# Reviewing a minibinder for a fungal short-chain oxidoreductase

The site on this short-chain oxidoreductase from Dikarya poses a mixed chemical problem. It consists mostly of loops, where glycine-rich stretches offer backbone amides and carbonyls next to aromatic, methionine and charged side chains. A helical binder, here 90 residues long, has to cover the nonpolar patches while finding partners for the polar groups between them.

Target sequence: MPSYLITGCSRGLGLEMASQLSKTSGNLIFATARGAPTAALQKLIDGSAGRVIYVQLDAESPESIKSAVAQVEKHLNGKGLDILINNAGVMPFSMGGVATMDNLSSTFSTNVLSVHLVTSAFIPLLKKGTEKKVFNVSTTLGSIAHAATYRQTPAPAYAVTKAALNMLTVQYSLGYEDQGFTFIALSPGWLKTDLGGEGADLPVADGAEATLKIVHEKGKEDTGKFFNIKKAGWGNATGLNYYDGKEVSW

Starting binder: SKERFLELLDRLRIFVEFAYNFNAQHVDSDEEEEELIERYKEVRKTFKELTKAVEKSDDDDEDDEEEIEELLKEFAELIDDFANPESFSR

The predicted pose of the binder on its target:
């Protein structure tokens, strides 16, 4: 019975991944949010026949993380956690240019420190699991090699912190390389919500499906790598993004 | 030129829409989502006003250039507030 913990499940990609996973009767999904479940998350929990379990988790609070670990351990009843998906994040702007950036520290806390605190706290449960997989939701905007492609995006704190998250992923892969772990950074694509617009490429459901394909197909031979999602028809797009399923340059 | 500036504004619009879609996935409460939607609607309204001002402007008119610069400053402040996690309700 594969078990998953997904951060940031109140809506969007996290909620959709939990929803898609819940359709398989053997899965157990710990869907987290900082506060009480949103209406959408509560509806998923209620409809899941016990497969989706709400866990309160403020990833910036060591006390909240400790409580979440204890709750998950109790539900696992001596079994381990198989898969951790670090999905929570923030994207602030600096419209005045990089020198005006005043949100780097807070963005680093959310996008990098929180991932480290959650990951390190769940390592003992992951060691008891079968899959031993950790996936960090990153972005192509965090690729140093492709930074010039995104020169007109006024989000330097997001880019810097996602590049740092990429290195954190590599550091964990090296630290656990002899213990059967998989640590992967992934880019889930530019995903569209209900109010959508041209500033998104894919429906959230498509992004979730493609992200979960990486989660299921990648293993320890792929640890310490950064992957893009794959979407048919997007392998050679002429726009800003393409989704070929290949490794992204750091 | 006017045409090049309008192209740059359109690219900015596309990125603002991307940022809205990203942040809408990551707010934790229905109240925060409602606040984000209201801010996004104001940004869209202000973007339309700026685009119209640019379309009606004369590239050589210093008064038009000052008007556009003031609108850009106001627009940038709205975008920074819209996307700033510290500005959401606590």

All structures and binding outcomes here were computed, and none was checked by experiment.

## 1. Asp80Asn and Ala83Ser

These two edits in helix 3 left predicted binding essentially unchanged. Asn80 did what the aspartate had done, resting against target Met95 and hydrogen bonding to its backbone. Ser83 kept the alanine's contact with target Phe93, reached Pro92 and added a hydrogen bond to the Phe93 backbone. The extra bond brought no evident gain, and the starting binder remained the best design so far.

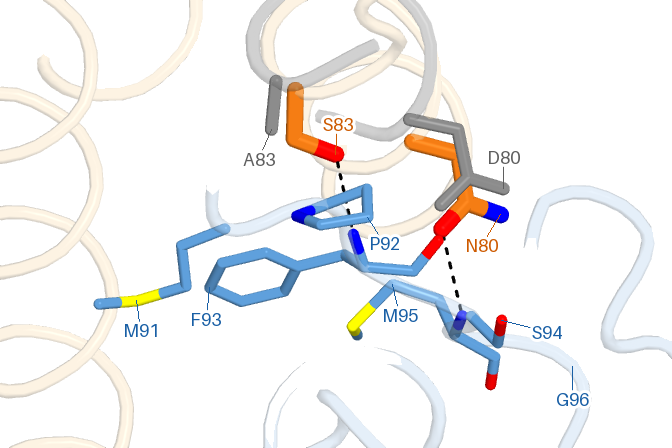
Asp80Asn and Ala83Ser beside target Pro92, Phe93 and Met95, with old side chains in gray, new ones in orange and target residues in blue. Each close-up shows one of several predicted models, with close polar atoms joined by dashes; the description keeps to bonds found in a majority of the models.

## 2. Phe15Ala, Glu33Met and Pro85Leu

This mutant outperformed the starting binder by a wide margin in silico and became the best design so far. Yet each edited position gave something up. In helix 1, Phe15 had touched target Phe93, Thr153, Pro154 and Trp190, whereas alanine reached only Thr153. In helix 2, Met33 still lay against target Arg11 but lacked the glutamate's salt bridge. In the final loop, Leu85 lost the proline's contacts with target Val90 and Pro92.

Elsewhere, binder Asp28 gained hydrogen bonds to target Arg11 and the Arg34 backbone, and binder Asn84 bonded to the target's Phe93 backbone. Removing a bulky ring may have let the binder settle better, but no edit could be credited alone.

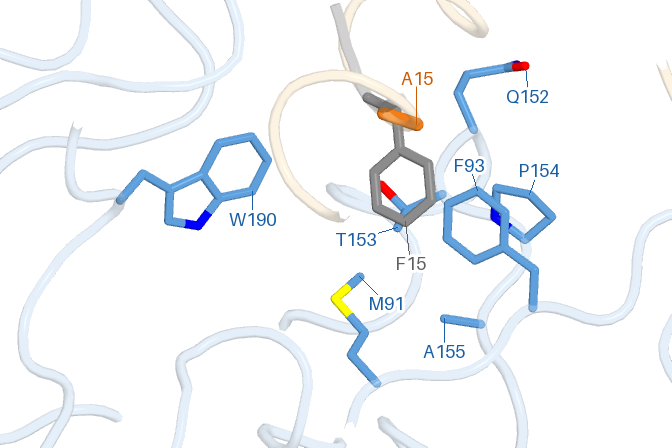
Phe15Ala near target Phe93, Thr153, Pro154 and Trp190.

## 3. Glu17His and Phe18Gly

Predicted binding was sharply reduced by these helix 1 edits, and both were dropped. The mutant could not be placed reliably on the target. Glu17 had hydrogen bonded to the backbone of target Glu198 and Gly199, while Phe18 had lain against target Met91, Leu141 and Trp190. Glycine leaves such a hydrophobic pocket empty and tends to destabilize helices, a plausible cause, although the histidine may have contributed.

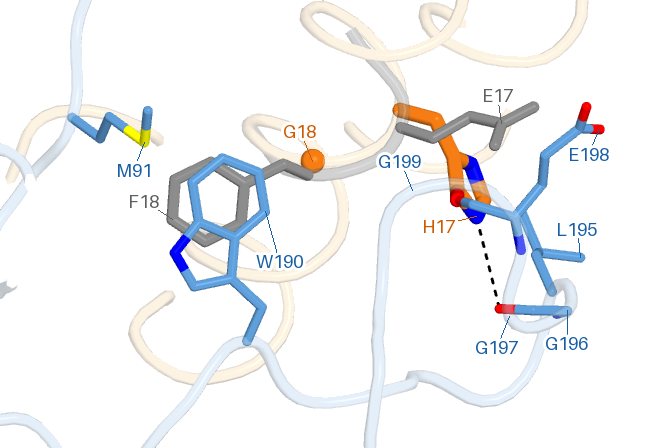
Glu17His and Phe18Gly near target Met91, Trp190 and the Leu195 to Gly199 loop.

## 4. Leu12Tyr and Asp80Asn

Predicted binding improved with this pair, and both edits were carried forward. Tyr12 in helix 1 and Asn80 in helix 3 touched target Met95 as their predecessors had, with Asn80 retaining the backbone hydrogen bond. Binder Ala15 and Phe18 gained contact with target Phe93, and binder Glu17 moved its hydrogen bonding to the target's Gly197 backbone. Aromatic rings pair well with methionine, and Asp80Asn had been part of a neutral mutant, so tyrosine was the likelier contributor, though it was not tested alone.

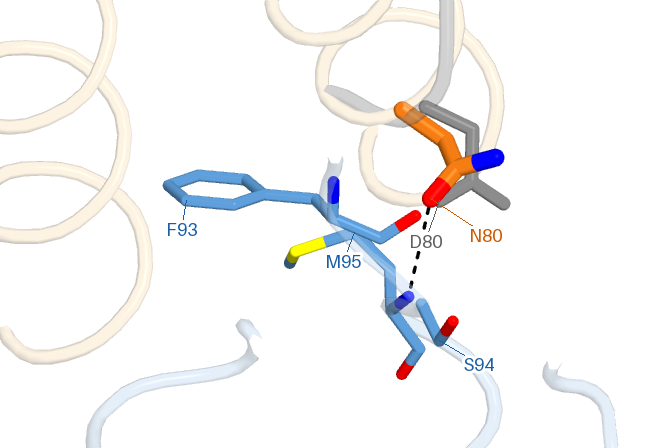
Asp80Asn beside target Phe93, Ser94 and Met95.

## 5. Tyr20Glu and Ile79Phe

The mutant underperformed badly in silico and was set aside. In helix 1, Tyr20 had covered target Leu195 and Gly196. Glutamate still touched Leu195, and its backbone bonded to target Thr193, but it put a charge beside a nonpolar side chain. Phe79 in helix 3 met target Phe93 and Met95, as isoleucine had. Binder Arg13 also lost its salt bridge to target Glu198. Either the new charge or the larger ring could have disturbed the fit.

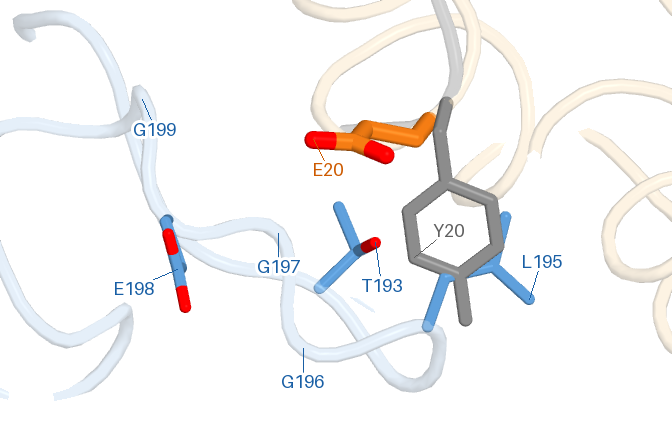
Tyr20Glu beside target Thr193, Leu195, Gly196 and Gly197.

## 6. Phe18Leu and Asn80Trp

Together these edits greatly reduced predicted binding, so neither was kept. Leu18 still touched target Met91, Thr153 and Trp190 but no longer reached Phe93 or Leu141. Trp80 made no lasting contact, giving up the asparagine's packing and backbone hydrogen bond at target Met95. Nearby, binder Ile79 and Asn84 lost their hold on target Phe93, suggesting that helix 3 accommodated the indole poorly.

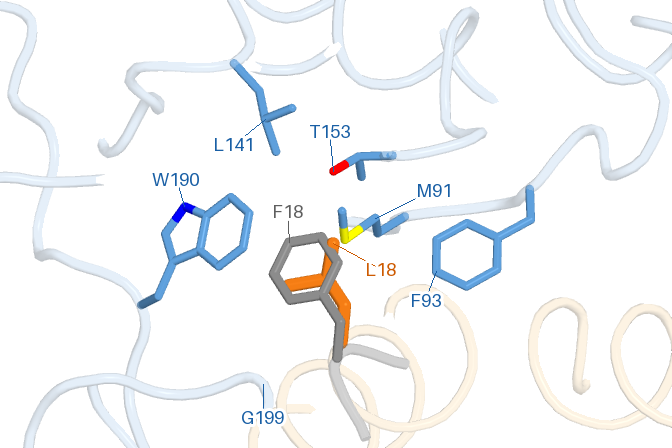
Phe18Leu among target Met91, Phe93, Leu141, Thr153 and Trp190.

## 7. Ala24Ser and Ala76Gln

Replacing both alanines gave a mutant that underperformed heavily in silico and was discarded. Ser24 in helix 1 turned a packing contact with target Thr193 into a hydrogen bond, and Gln76 in helix 3 stayed against target Met95. Binder Phe18 lost contact with target Phe93, and binder Val27 with target Arg11. Burying new polar groups may have been costly, but the contacts did not explain so large a drop.

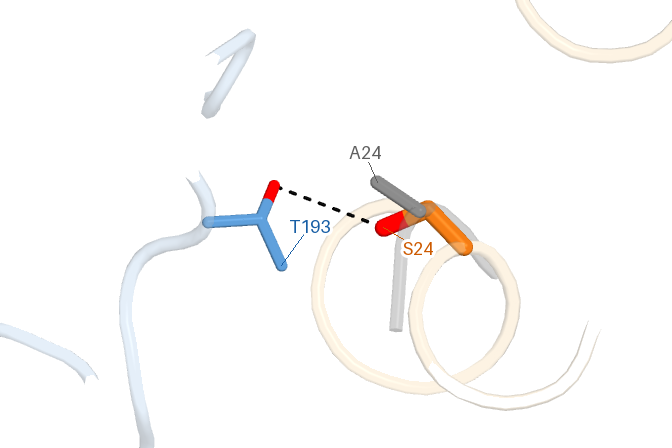
Ala24Ser next to target Thr193.

## 8. Gln25Trp, Asp30Tyr and Tyr40Phe

Predicted binding was severely reduced, and the best design so far stood. No dependable bound arrangement emerged. Gln25, at the end of helix 1, had hydrogen bonded to the backbone of target Leu13. In helix 2, Asp30 had formed a salt bridge with target Arg11 and bonded to the Ala39 backbone, while Tyr40 had bonded to the backbone of target Leu195. The edits replaced all of these polar groups, and tryptophan probably crowded the target's glycine-rich loop too. Their separate costs remained unknown.

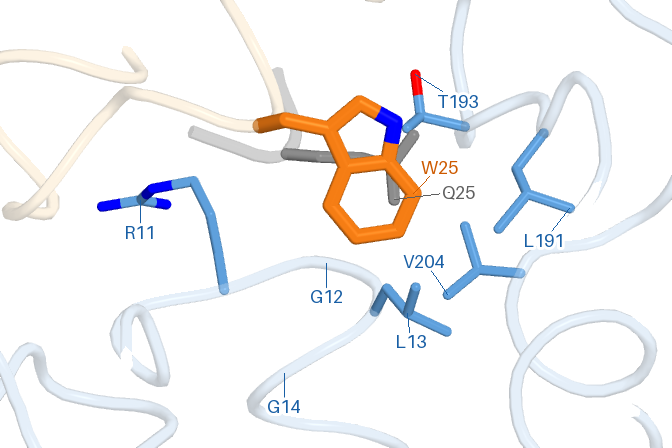
Gln25Trp laid onto the earlier design's pose, near target Arg11, Gly12, Leu13 and Leu191.

## 9. Glu17Asp and Ile37Arg

In silico, this mutant underperformed by a large margin and was not retained. The shorter Asp17 bonded to the backbone of target Glu198 and Gly199 instead of Gly197. Arg37 in helix 2 kept the isoleucine's contact with target Leu195 and added a salt bridge to Asp194. Meanwhile, binder Phe18 lost target Phe93, and binder Asp28 lost its bond to the target's Gly35 backbone. The new ion pair may have come at the expense of the wider fit.

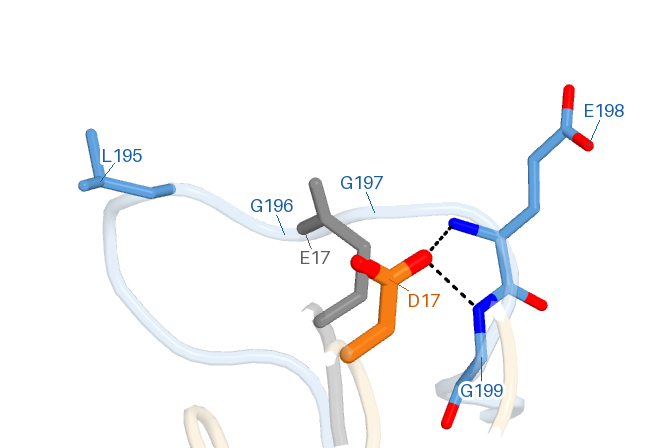
Glu17Asp along target Gly197, Glu198 and Gly199.

## 10. Phe18Leu and Ala24Tyr

This combination left predicted binding about the same and was not adopted. Leu18 touched target Met91, Phe93 and Trp190. Tyr24 extended the alanine's contact with target Thr193 to Asp194 and hydrogen bonded to target Arg11, while binder Tyr20 lost target Leu195 and Gly196. Leucine thus appeared tolerable at position 18, pointing to Asn80Trp as the main problem in mutant 6, unless Tyr24 was compensating here.

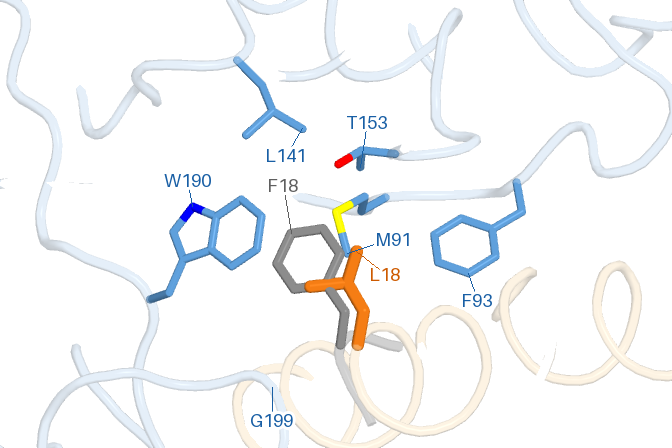
Phe18Leu near target Met91, Phe93 and Trp190.

## 11. Arg13Lys and Ala19Thr

Predicted binding was strongly reduced by these helix 1 edits, which were left behind. Lys13 preserved the salt bridge to target Glu198, and Thr19 still touched target Phe93. Farther away, binder Gln25, Asp28 and Tyr40 lost hydrogen bonds to target Leu13, Arg11 and Leu195, respectively, although other polar contacts formed. A branched threonine might have shifted the helix where alanine sat closely, but the local contacts offered no clear explanation.

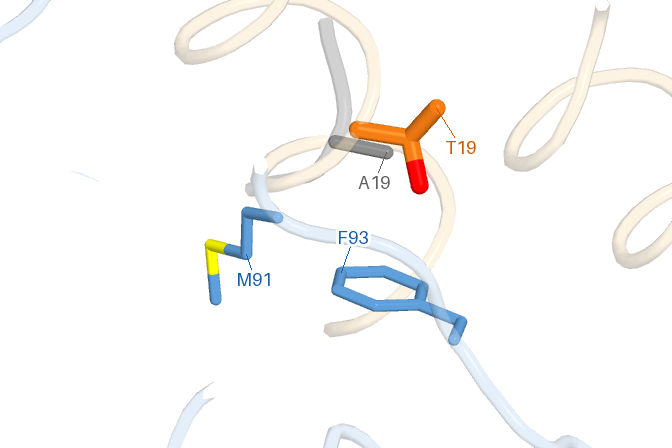
Ala19Thr beside target Met91 and Phe93.

## 12. Phe18Ile and Ala83Ser

The mutant outperformed the best design so far in silico and took its place. Ile18 kept target Phe93 and Trp190 and reached Gly199, while giving up Met91, Leu141 and Thr153. Ser83 again added contact with target Pro92 and a hydrogen bond to the Phe93 backbone, as binder Asn84 lost its own bond there. Binder Ala15 also reached target Met95. Position 18 apparently did not require an aromatic ring, though the gain could have come from either edit.

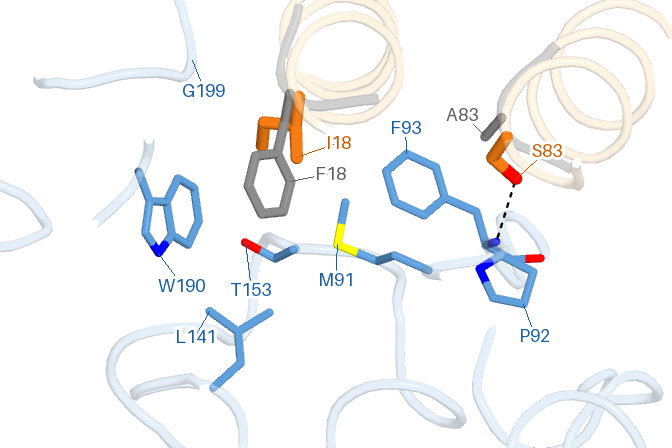
Phe18Ile and Ala83Ser near target Pro92, Phe93, Trp190 and Gly199.

## 13. Tyr12Trp and Ser83Thr

With both side chains enlarged, predicted binding was reduced, and the edits were dropped. Trp12 still touched target Met95, and Thr83 reproduced the serine's contacts with target Pro92 and Phe93. However, binder Ala15 lost target Met95 and binder Ile18 lost target Phe93. The added bulk may have eased helix 1 away from this loop.

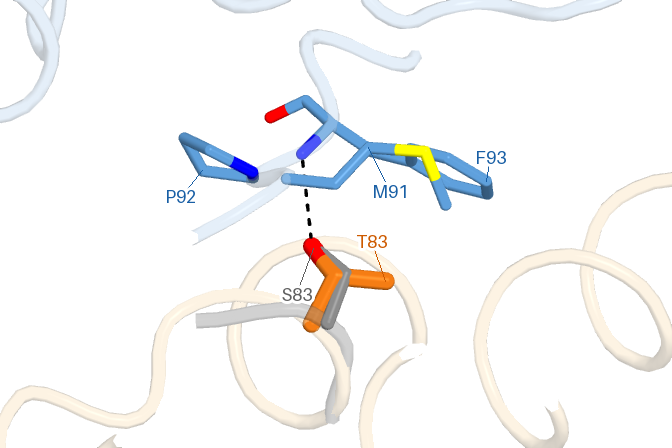
Ser83Thr beside target Met91, Pro92 and Phe93.

## 14. Tyr12Val, Ala15Ser and Glu32Asp

This mutant underperformed markedly in silico and was not carried forward. Val12 offered target Met95 a much smaller surface than tyrosine had. Ser15 kept target Pro154 and bonded to the Gln152 backbone, but left Phe93 and Met95, and binder Ile18 also lost target Phe93. Position 32 in helix 2 had no consistent target contact before or after. Poorer nonpolar coverage around Phe93 and Met95 was the likeliest cause.

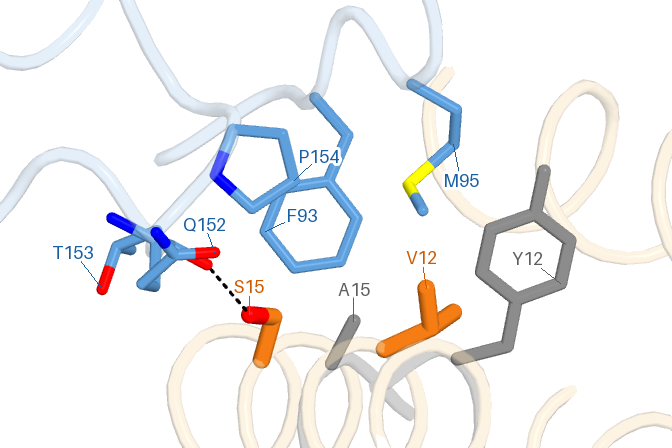
Tyr12Val and Ala15Ser near target Phe93, Met95, Gln152 and Pro154.

## 15. Arg11Asn and Asn80Trp

These edits reduced predicted binding steeply, and neither was kept. In helix 1, binder Arg11 had packed against and hydrogen bonded to target Gln152, which the shorter asparagine only grazed. Trp80 again lost the hold on target Met95, and binder Ala15 and Ile18 parted from target Phe93. The result added to the case against tryptophan at position 80, though the missing arginine may also have mattered.

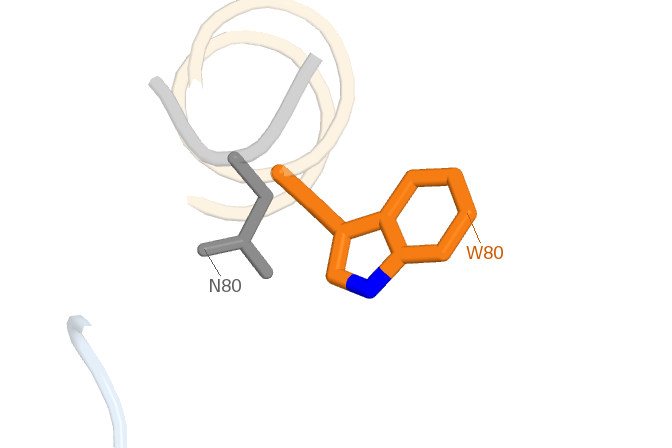
Asn80Trp, with the old binder laid onto the new pose and no target residue near enough to be drawn.

## What the predictions favor at this site

Mutant 12 was the overall best, with a confidently modelled interface and much better predicted binding than the starting binder. It carried Leu12Tyr, Phe15Ala, Phe18Ile, Glu33Met, Asp80Asn, Ala83Ser and Pro85Leu.

Final binder: SKERFLELLDRYRIAVEIAYNFNAQHVDSDEEMEELIERYKEVRKTFKELTKAVEKSDDDDEDDEEEIEELLKEFAELINDFSNLESFSR

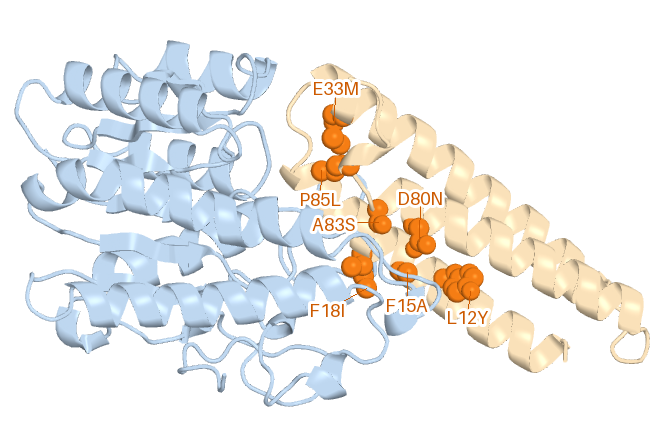
The final complex, with the target in pale blue, the binder in pale orange and side chains that differ from the start as orange spheres.

The predictions favored close, mostly nonpolar coverage of target Phe93 and Met95. On the binder, that meant alanine at 15 and 19, tyrosine at 12, isoleucine at 79 and a substantial hydrophobic side chain at 18 that also reached target Trp190. Compact polar residues, Asn80 and Ser83, suited the backbone along that loop's edge. Binder Phe22, never varied, sat against target Val90, Met91 and Tyr158, while binder Tyr20 and Ile37 covered target Leu195.

The modelled polar anchors were binder Gln25 at the backbone of target Leu13 and Leu191, binder Asp28 and Asp30 around target Ser10, Arg11 and Arg34, and binder Arg11 and Arg13 at target Gln152 and Glu198, respectively.

Because edits always came in groups, the warnings are provisional. The predictions disfavored tryptophan at binder position 80, glycine at 18, aromatics at 25 and 30, added charge beside target Leu195, and polar replacements for the alanines facing target Phe93 from helix 1. An extra hydrogen bond or salt bridge was no assurance of better predicted binding, especially when helix 1 lost packing against target Phe93.